The binder covered a patch of its target formed by a helix, the loop that follows it and the adjoining strand. The target was an acylphosphatase from a fungus of the family Teratosphaeriaceae, and the binder was a nanobody. Every structure and every effect on binding described here was computed, not measured.

Target sequence: MSKRITYKVEGDVQGVNYRSFAVQKANGLNITGWAKNESDGTVGGEAQGDASSIDKFVEHLRMGPSAAKVSKVDHSDIETKNSDNGFER

Starting nanobody: DVQLQESGGGLVQAGGSLRLSCAASGSLSSDAIMGWWRQAPGKEREFVARIHSDGSTDLADSVKGRFTISIDSAENTLALQMNRLKPEDTAVYYCFAYDDDIYWGQGTQVTVSS

The predicted pose of the binder on its target:
Amino acid sequence: MSKRITYKVEGDVQGVNYRSFAVQKANGLNITGWAKNESDGTVGGEAQGDASSIDKFVEHLRMGPSAAKVSKVDHSDIETKNSDNGFER
Amino acid sequence: DVQLQESGGGLVQAGGSLRLSCAASGSLSSDAIMGWWRQAPGKEREFVARIHSDGSTDLADSVKGRFTISIDSAENTLALQMNRLKPEDTAVYYCFAYDDDIYWGQGTQVTVSS
């Protein structure tokens, strides 16, 4: 069953290739959505895929790339979409 | 498949100390990252500490100066020494290992009474 989330990644997460990391993990899990740097220093986005893949994606978001220092990941369920074309940064 | 088991949790008075251990079984690469996250009631899981394969460490700002993370390579165990504990450190503490995939322990409860 498909599931879509909105998410916010807190920590030292900008300027560390976080969005490229998110794209890589999303592609490996067949997740669509997006990631972008936010003005408050966080990385935010949306992710859609099967429920187990979304759970794994959130775990990867908690780890981040080696240069990142992730302190927290918030996420909430939202309505699924049919309009995504892959996972964008 | 990797299995992680935490021990050492419990009830302690504020200002006290506690040492958590995490035993890893199964195959982890020499590049694996290990560490701890915690979850207080009603909150999202938050980062506590990690140790990289080269021995460098990262600690959350809220625990710097109070917590120390280490690996006993002879025992293949991860440790978290927690000193000067505060009530806000009360949480379930989860050991993790990250080796292309992430592995979690079942968690151990730490309760700090005022």

Residues are numbered sequentially along each chain, not by an antibody numbering scheme. On the target, the helix supplied Glu59, His60, Arg62 and Met63, the loop ran from Gly64 to Ala68, and the strand from Lys69 to Asp74. The starting nanobody could not be placed on the target with confidence. Each trial made one or more swaps in the working design, the best sequence up to that point, and was compared with it.

## Trial 1: Ile33Arg

With Ile33Arg in CDR1, the nanobody was predicted to bind more tightly. It now took up a defined position, in which Arg33 hydrogen-bonded to the backbone of target Met63 and Gly64. Carbonyl oxygens are often left exposed where a helix ends, and arginine can reach them with several hydrogen-bond donors, whereas isoleucine's side chain has none. This variant became the working design.

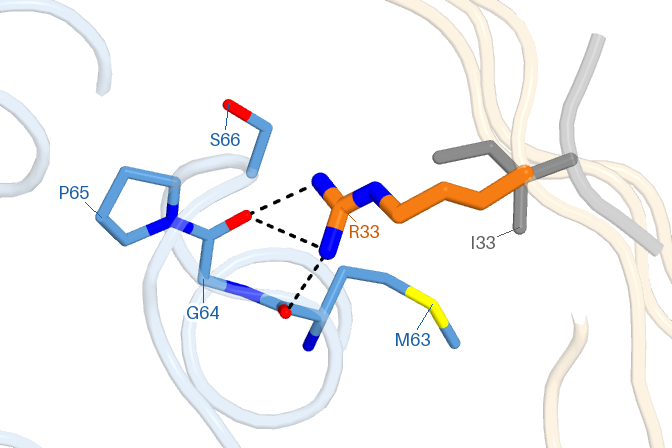
Ile33Arg beside target Met63, Gly64, Pro65 and Ser66, with the old side chain gray, the new one orange and the target's residues blue. Only one of the repeated predictions is pictured each time, with dashes for its possible hydrogen bonds; only those that persist from model to model count as bonds in the text.

## Trial 2: Tyr98Lys and Ile102Val

The CDR3 swaps Tyr98Lys and Ile102Val together came out far behind in the prediction. Tyr98 had hydrogen-bonded to target His60 and rested against His60 and Met63, while Ile102 had touched target Glu59, His60 and Met63. With both replaced, no reliable arrangement of the complex emerged. This trial alone could not apportion the loss, and the pair was discarded.

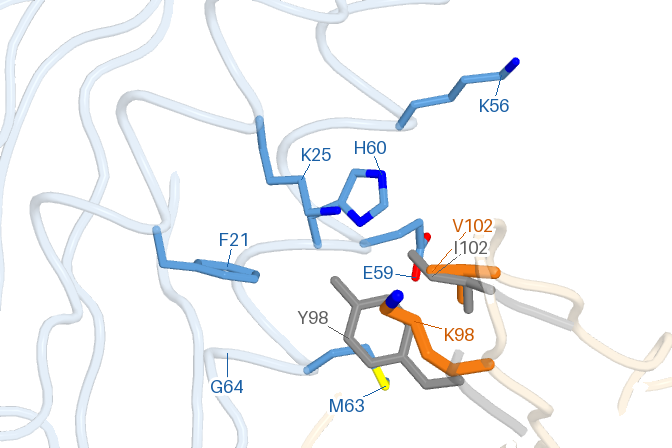
Tyr98Lys and Ile102Val near target Glu59, His60 and Met63.

## Trial 3: Phe96Ile

Phe96Ile, in CDR3, was predicted to destabilize the complex. Both side chains touched target Met63, but the binder's Trp104 lost its contact with that methionine, and a new hydrogen bond from Arg33 to the backbone of target Pro65 did not compensate. A flat ring probably fitted around Met63 better than a branched chain. Phe96 was kept.

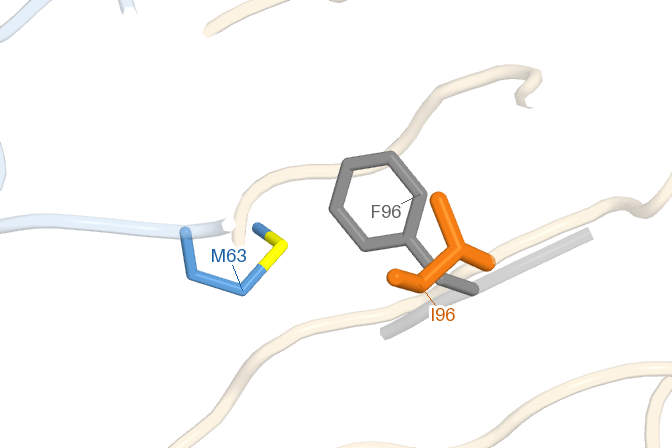
Phe96Ile next to target Met63.

## Trial 4: Ile102Val

On its own, Ile102Val came out ahead in the prediction. Valine, one carbon smaller, still met target Glu59 and Met63 but no longer His60. The binder's Trp37 and Glu44 gained contact with target Lys72, while its Arg50 lost contact with target Lys69, suggesting that the smaller side chain let the nanobody settle differently. The swap was carried forward, leaving Tyr98Lys as the likely cause of the loss in trial 2.

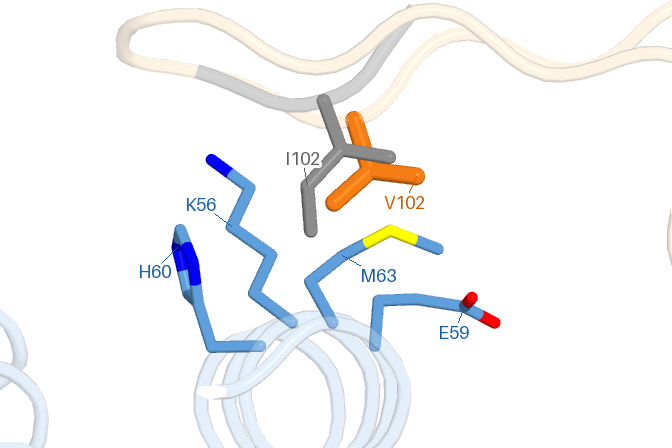
Ile102Val beside target Glu59, His60 and Met63.

## Trial 5: Arg50Glu and Tyr98Met

Combining Arg50Glu in CDR2 with Tyr98Met gave a design predicted to bind far more weakly, and its position on the target became uncertain. The first swap reversed the charge of a residue that had hydrogen-bonded to the backbone of target Val70. The second removed the ring and hydroxyl that had engaged target His60 and Met63. Either could have been responsible, and neither was retained.

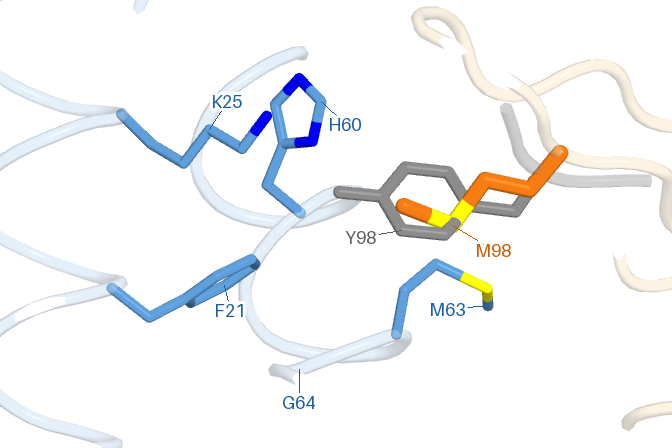
Tyr98Met near target His60, Met63 and Gly64.

## Trial 6: Arg33Gln

Arg33Gln fell behind the working design in the prediction. Glutamine can donate hydrogen bonds, but it is shorter than arginine and uncharged, and it made no lasting contact in place of those to the backbone of target Met63 and Gly64. The binder's Arg50 also lost its bond to target Val70, and Tyr98 no longer lay against target His60. Polarity alone was evidently insufficient, and Arg33 stayed.

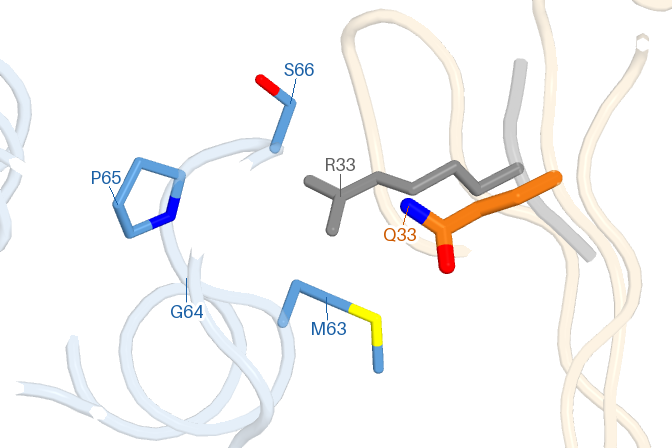
Arg33Gln beside target Met63, Gly64, Pro65 and Ser66.

## Trial 7: Phe96Leu

The prediction for Phe96Leu was a large destabilization of the complex. Leucine still touched target Met63, but the binder's Trp37 and Glu44 came away from target Lys72. Glu44 also moved away from the like-charged target Asp74, with no net benefit. As with isoleucine, a contact elsewhere suffered, suggesting that the phenylalanine ring helped to seat the rest of the binder. The swap was rejected.

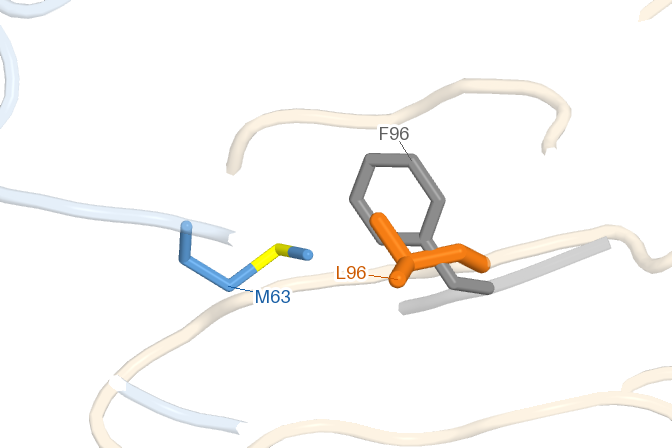
Phe96Leu next to target Met63.

## Trial 8: Arg33His

The Arg33His variant was predicted to bind more weakly. Histidine formed no persistent contact with the target, so the hydrogen bonds to the backbone of Met63 and Gly64 went unreplaced. Its short, mostly neutral side chain probably could not span the gap, and arginine was retained.

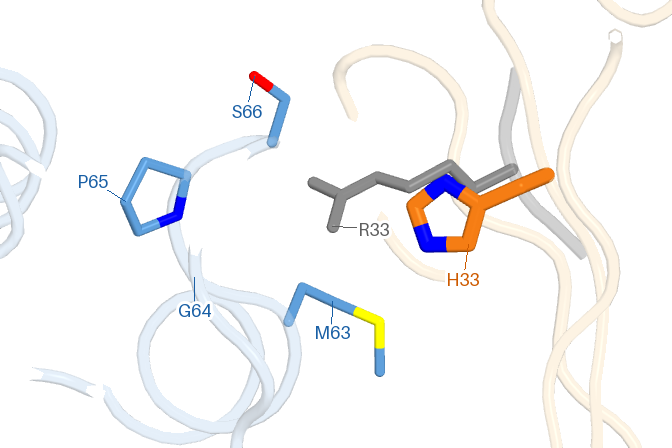
Arg33His beside target Met63, Gly64, Pro65 and Ser66.

## Trial 9: Arg50Tyr

Arg50Tyr put the design far behind in the prediction. Tyrosine hydrogen-bonded to the backbone of target Ala68, where arginine had bonded to that of Val70, and the binder's Asp58 lost its close contact with target Lys69. The rigid ring may have crowded this part of the interface, although the contacts did not fully explain so large a loss. Arg50 remained.

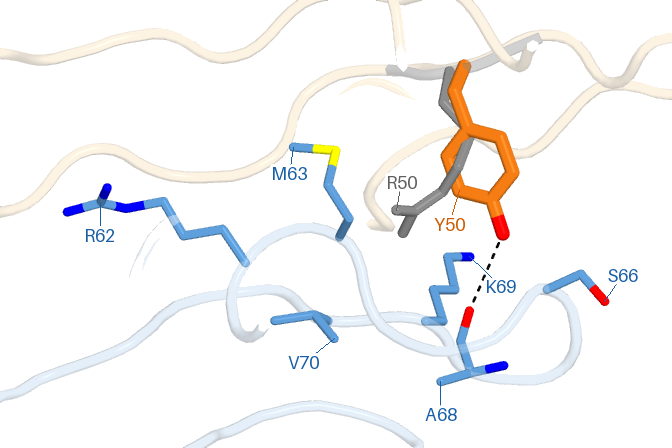
Arg50Tyr near target Ala68, Lys69 and Val70.

## Trial 10: Arg50Glu

Arg50Glu alone left predicted binding essentially unchanged. Glutamate gave up the hydrogen bond to target Val70 and found no stable partner. Elsewhere, the binder's Trp37 gained contact with target Met63, while its Lys64 came near the like-charged target Lys69. Arginine's bond therefore appeared dispensable, which pointed to Tyr98Met as the main liability in trial 5. The working design was left as it was.

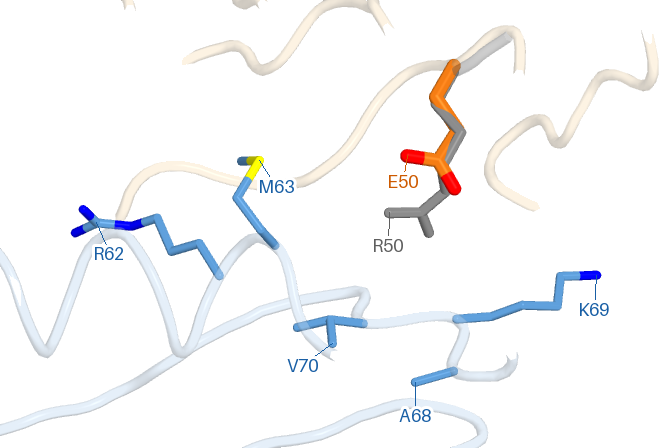
Arg50Glu near target Ala68, Lys69 and Val70.

## Trial 11: Asp58Met and Leu59Phe

Together, the CDR2 swaps Asp58Met and Leu59Phe were predicted to stabilize the complex. Asp58 had formed a salt bridge with target Lys69; methionine instead lay against both Ala68 and Lys69. Leu59 had made no consistent contact, whereas Phe59 hydrogen-bonded to Lys69 through its own backbone. The binder's Phe47 also met Lys69, its Arg50 shifted from the backbone of target Val70 to that of Ser66 and Ala68, and its Glu44 left target Lys72.

Much of a lysine side chain is hydrocarbon, so nonpolar contact may have been worth more here than an exposed salt bridge. Neither swap could be credited separately, and both entered the working design.

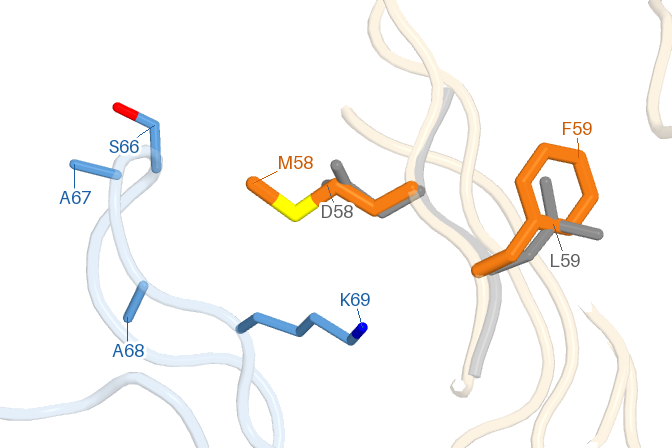
Asp58Met and Leu59Phe beside target Ser66, Ala67, Ala68 and Lys69.

## Trial 12: Tyr98Ser

With Tyr98Ser, the nanobody was predicted to bind much more weakly. Serine still touched target Met63 but lost both the hydrogen bond and the close fit to His60. The binder's Arg33 lost its bond to Met63 and Phe47 left target Lys69; Glu44 regained target Lys72, but Arg45 approached the like-charged target Arg62. A hydroxyl apparently served little purpose without the ring that carried it out to His60. Tyr98 was kept.

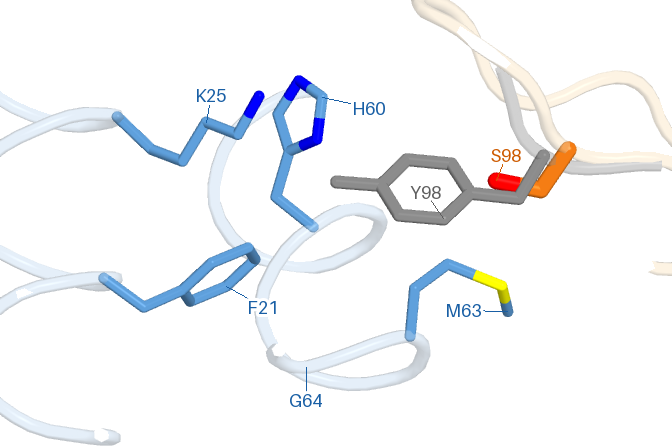
Tyr98Ser near target His60, Met63 and Gly64.

## Trial 13: Arg33Ile and Met58Asn

The pair Arg33Ile and Met58Asn was predicted to destabilize the complex severely. Isoleucine could not replace arginine's bonds to the backbone of target Met63 and Gly64, and asparagine only grazed target Lys69, where methionine had covered Ala68 and Lys69. The binder's Phe47 lost its contact with Lys69, Arg50 lost its bonds to the target loop, and Arg45 drew near target Arg62. Earlier results at position 33 suggested that losing arginine contributed, but the cost of Met58Asn remained unknown. Both swaps were dropped.

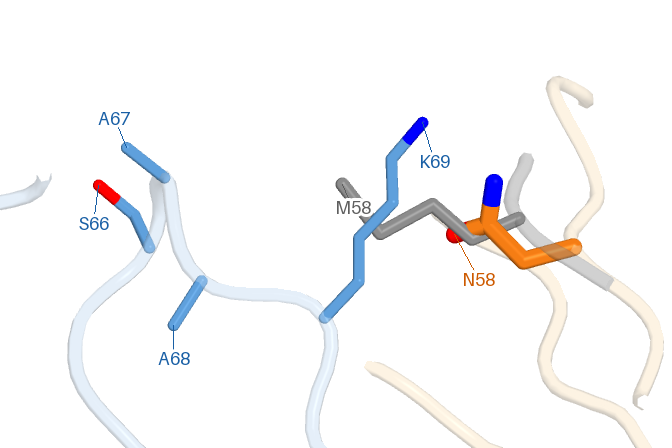
Met58Asn beside target Ser66, Ala67, Ala68 and Lys69.

## Trial 14: Arg33Lys

Arg33Lys came out far behind in the prediction. Lysine preserved the positive charge, but it hydrogen-bonded to target Ser66 instead of the backbone of Met63 and Gly64. Taken with the glutamine and histidine results, this suggested that the site needed arginine's broad, planar guanidinium group, which can bridge neighboring carbonyls. Arg33 again stayed.

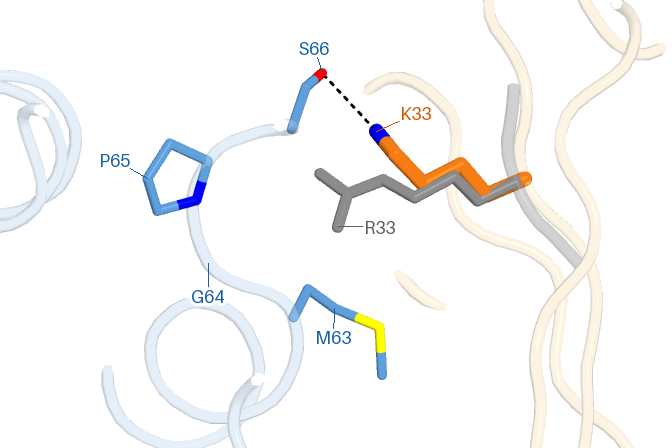
Arg33Lys beside target Met63, Gly64, Pro65 and Ser66.

## Trial 15: Phe96Ile

Repeated in the current working design, Phe96Ile was predicted to weaken binding greatly. Phenylalanine had rested on target Met63, and without it the nanobody could no longer be positioned reliably. The direction matched trial 3, but the loss was larger, a sign that the cost of a swap can depend on the surrounding sequence. The ring was retained.

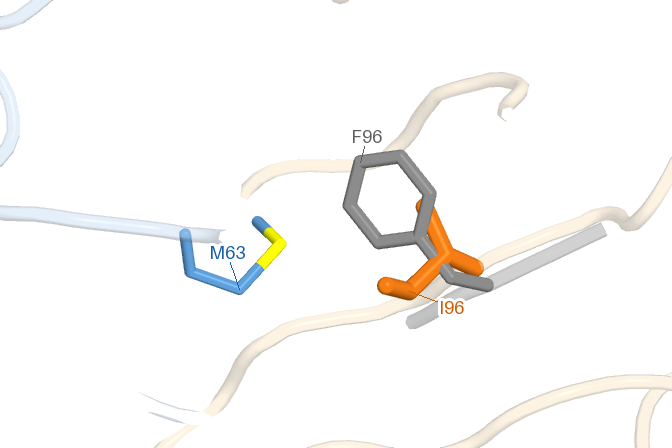
Phe96Ile next to target Met63.

## Trial 16: Tyr98Lys

Tyr98Lys by itself left the design far behind in the prediction, with no dependable model of the complex. A flexible, charged chain was presumably a poor substitute for a ring that lay across target His60 and Met63 and hydrogen-bonded to the histidine. The result supported the reading of trial 2, and the swap was discarded.

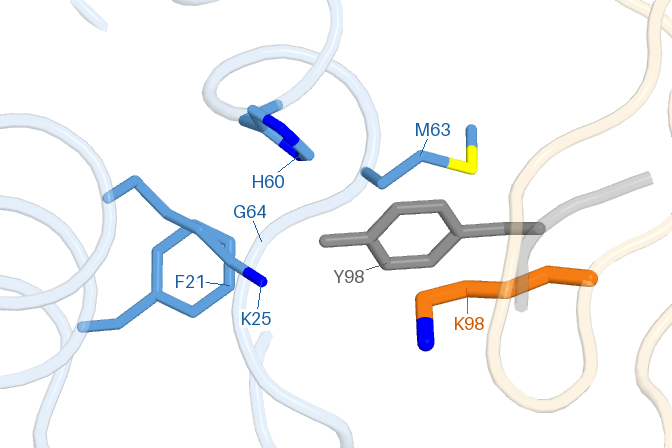
Tyr98Lys near target His60, Met63 and Gly64.

## Trial 17: Val102Ile

The reversal Val102Ile was predicted to make binding much weaker. Isoleucine kept valine's contacts with target Glu59 and Met63 and added one with His60, so the contacts offered no clear explanation. The extra carbon may have crowded the helix near the binder's Tyr98. As in trial 4, touching more of the target did not mean a better predicted fit, and Val102 remained.

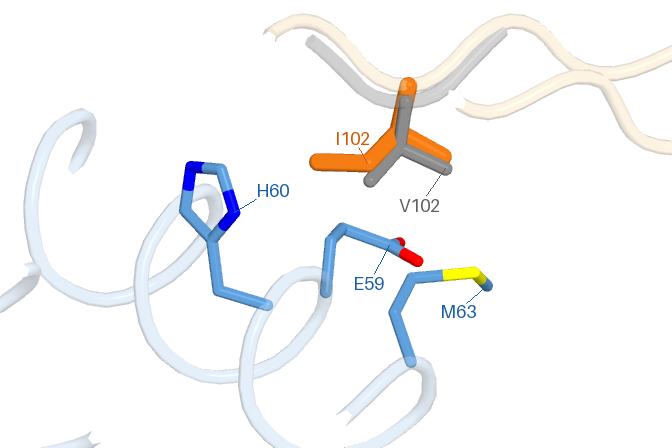
Val102Ile beside target Glu59, His60 and Met63.

## Trial 18: Arg50Asn

Arg50Asn made little difference to predicted binding. The hydrogen bonds to the backbone of target Ser66 and Ala68 disappeared and asparagine formed no regular contact, while the binder's Met58 gained one with target Ala67. Like the glutamate result, this implied that Arg50 added little overall and that tyrosine's difficulty had been its bulky ring. The swap was not adopted.

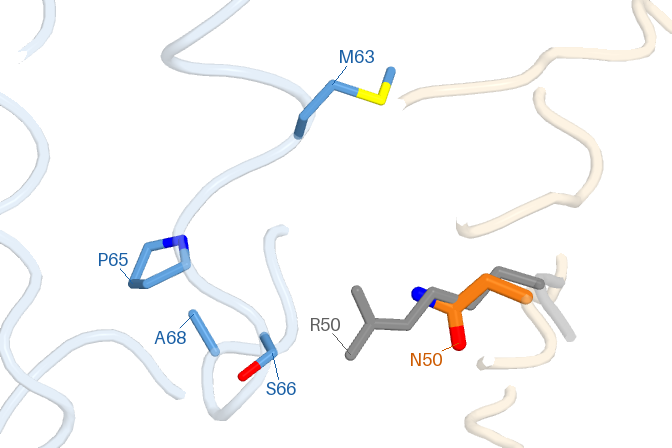
Arg50Asn near target Met63, Pro65, Ser66 and Ala68.

## Trial 19: Tyr98Gly and Val102Ile

Tyr98Gly with Val102Ile came out far behind in the prediction, and the nanobody had no well-defined place on the target. Glycine removed the whole side chain that had engaged target His60 and Met63, while isoleucine enlarged the one facing Glu59 and Met63. Val102Ile had been costly alone, so the share due to glycine could not be determined. Neither swap was kept.

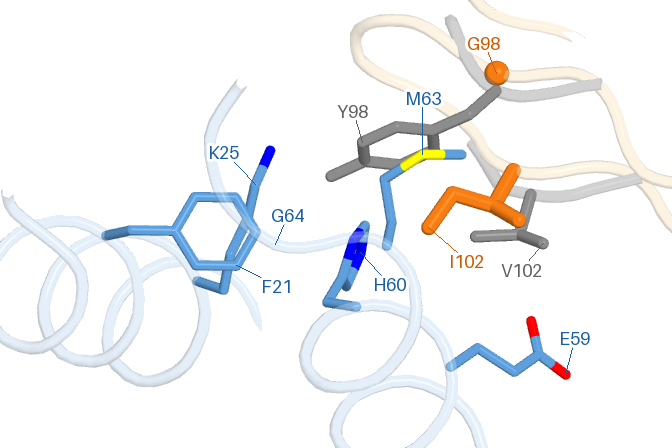
Tyr98Gly and Val102Ile near target Glu59, His60 and Met63.

## The final design

The best design overall was the one made in trial 11, carrying Ile33Arg, Asp58Met, Leu59Phe and Ile102Val. It came out far ahead of the starting nanobody in the prediction, although its interface was modelled with only moderate confidence.

Final nanobody: DVQLQESGGGLVQAGGSLRLSCAASGSLSSDARMGWWRQAPGKEREFVARIHSDGSTMFADSVKGRFTISIDSAENTLALQMNRLKPEDTAVYYCFAYDDDVYWGQGTQVTVSS

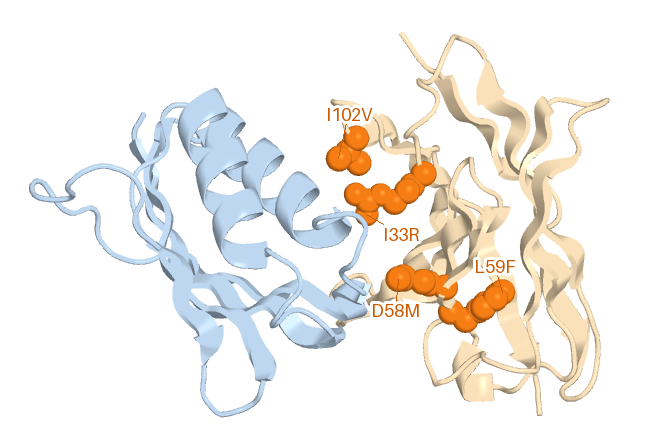
The whole final complex, with the target pale blue, the binder pale orange and the side chains that differ from the start shown as orange spheres.

## What the target wanted from a binder

The predictions favored a close, largely aromatic surround for target Met63, supplied by the binder's Trp37, Phe96, Tyr98, Val102 and Trp104. Position 96 did better with phenylalanine than with either aliphatic replacement. Position 98 needed tyrosine among the residues tried, probably because it both covered and hydrogen-bonded to target His60. Position 102 did better with valine than with the larger isoleucine. At the end of the target helix, position 33 called for arginine to bond to the backbone of Met63 and Gly64.

Along the target's loop and strand, the predictions favored Met58 and Phe59 as a pair, engaging Ala68 and Lys69. The binder's framework also took part: Phe47 lay against target Lys69 and Ser71 and bonded backbone to backbone with Ser71, Trp37 reached target Arg62, Ser71 and Lys72, Asp61 formed a salt bridge with target Lys69, and Trp104 hydrogen-bonded to target Glu59. None of these framework positions was varied, nor was the binder's Lys64, which remained near the like-charged target Lys69. Position 50 was more permissive, with glutamate and asparagine each doing about as well as arginine.

The changes that the predictions argued against were a bulky ring at position 50, loss of the rings at 96 and 98, extra bulk at 102, and any of the tested substitutes for arginine at 33, even one of the same charge.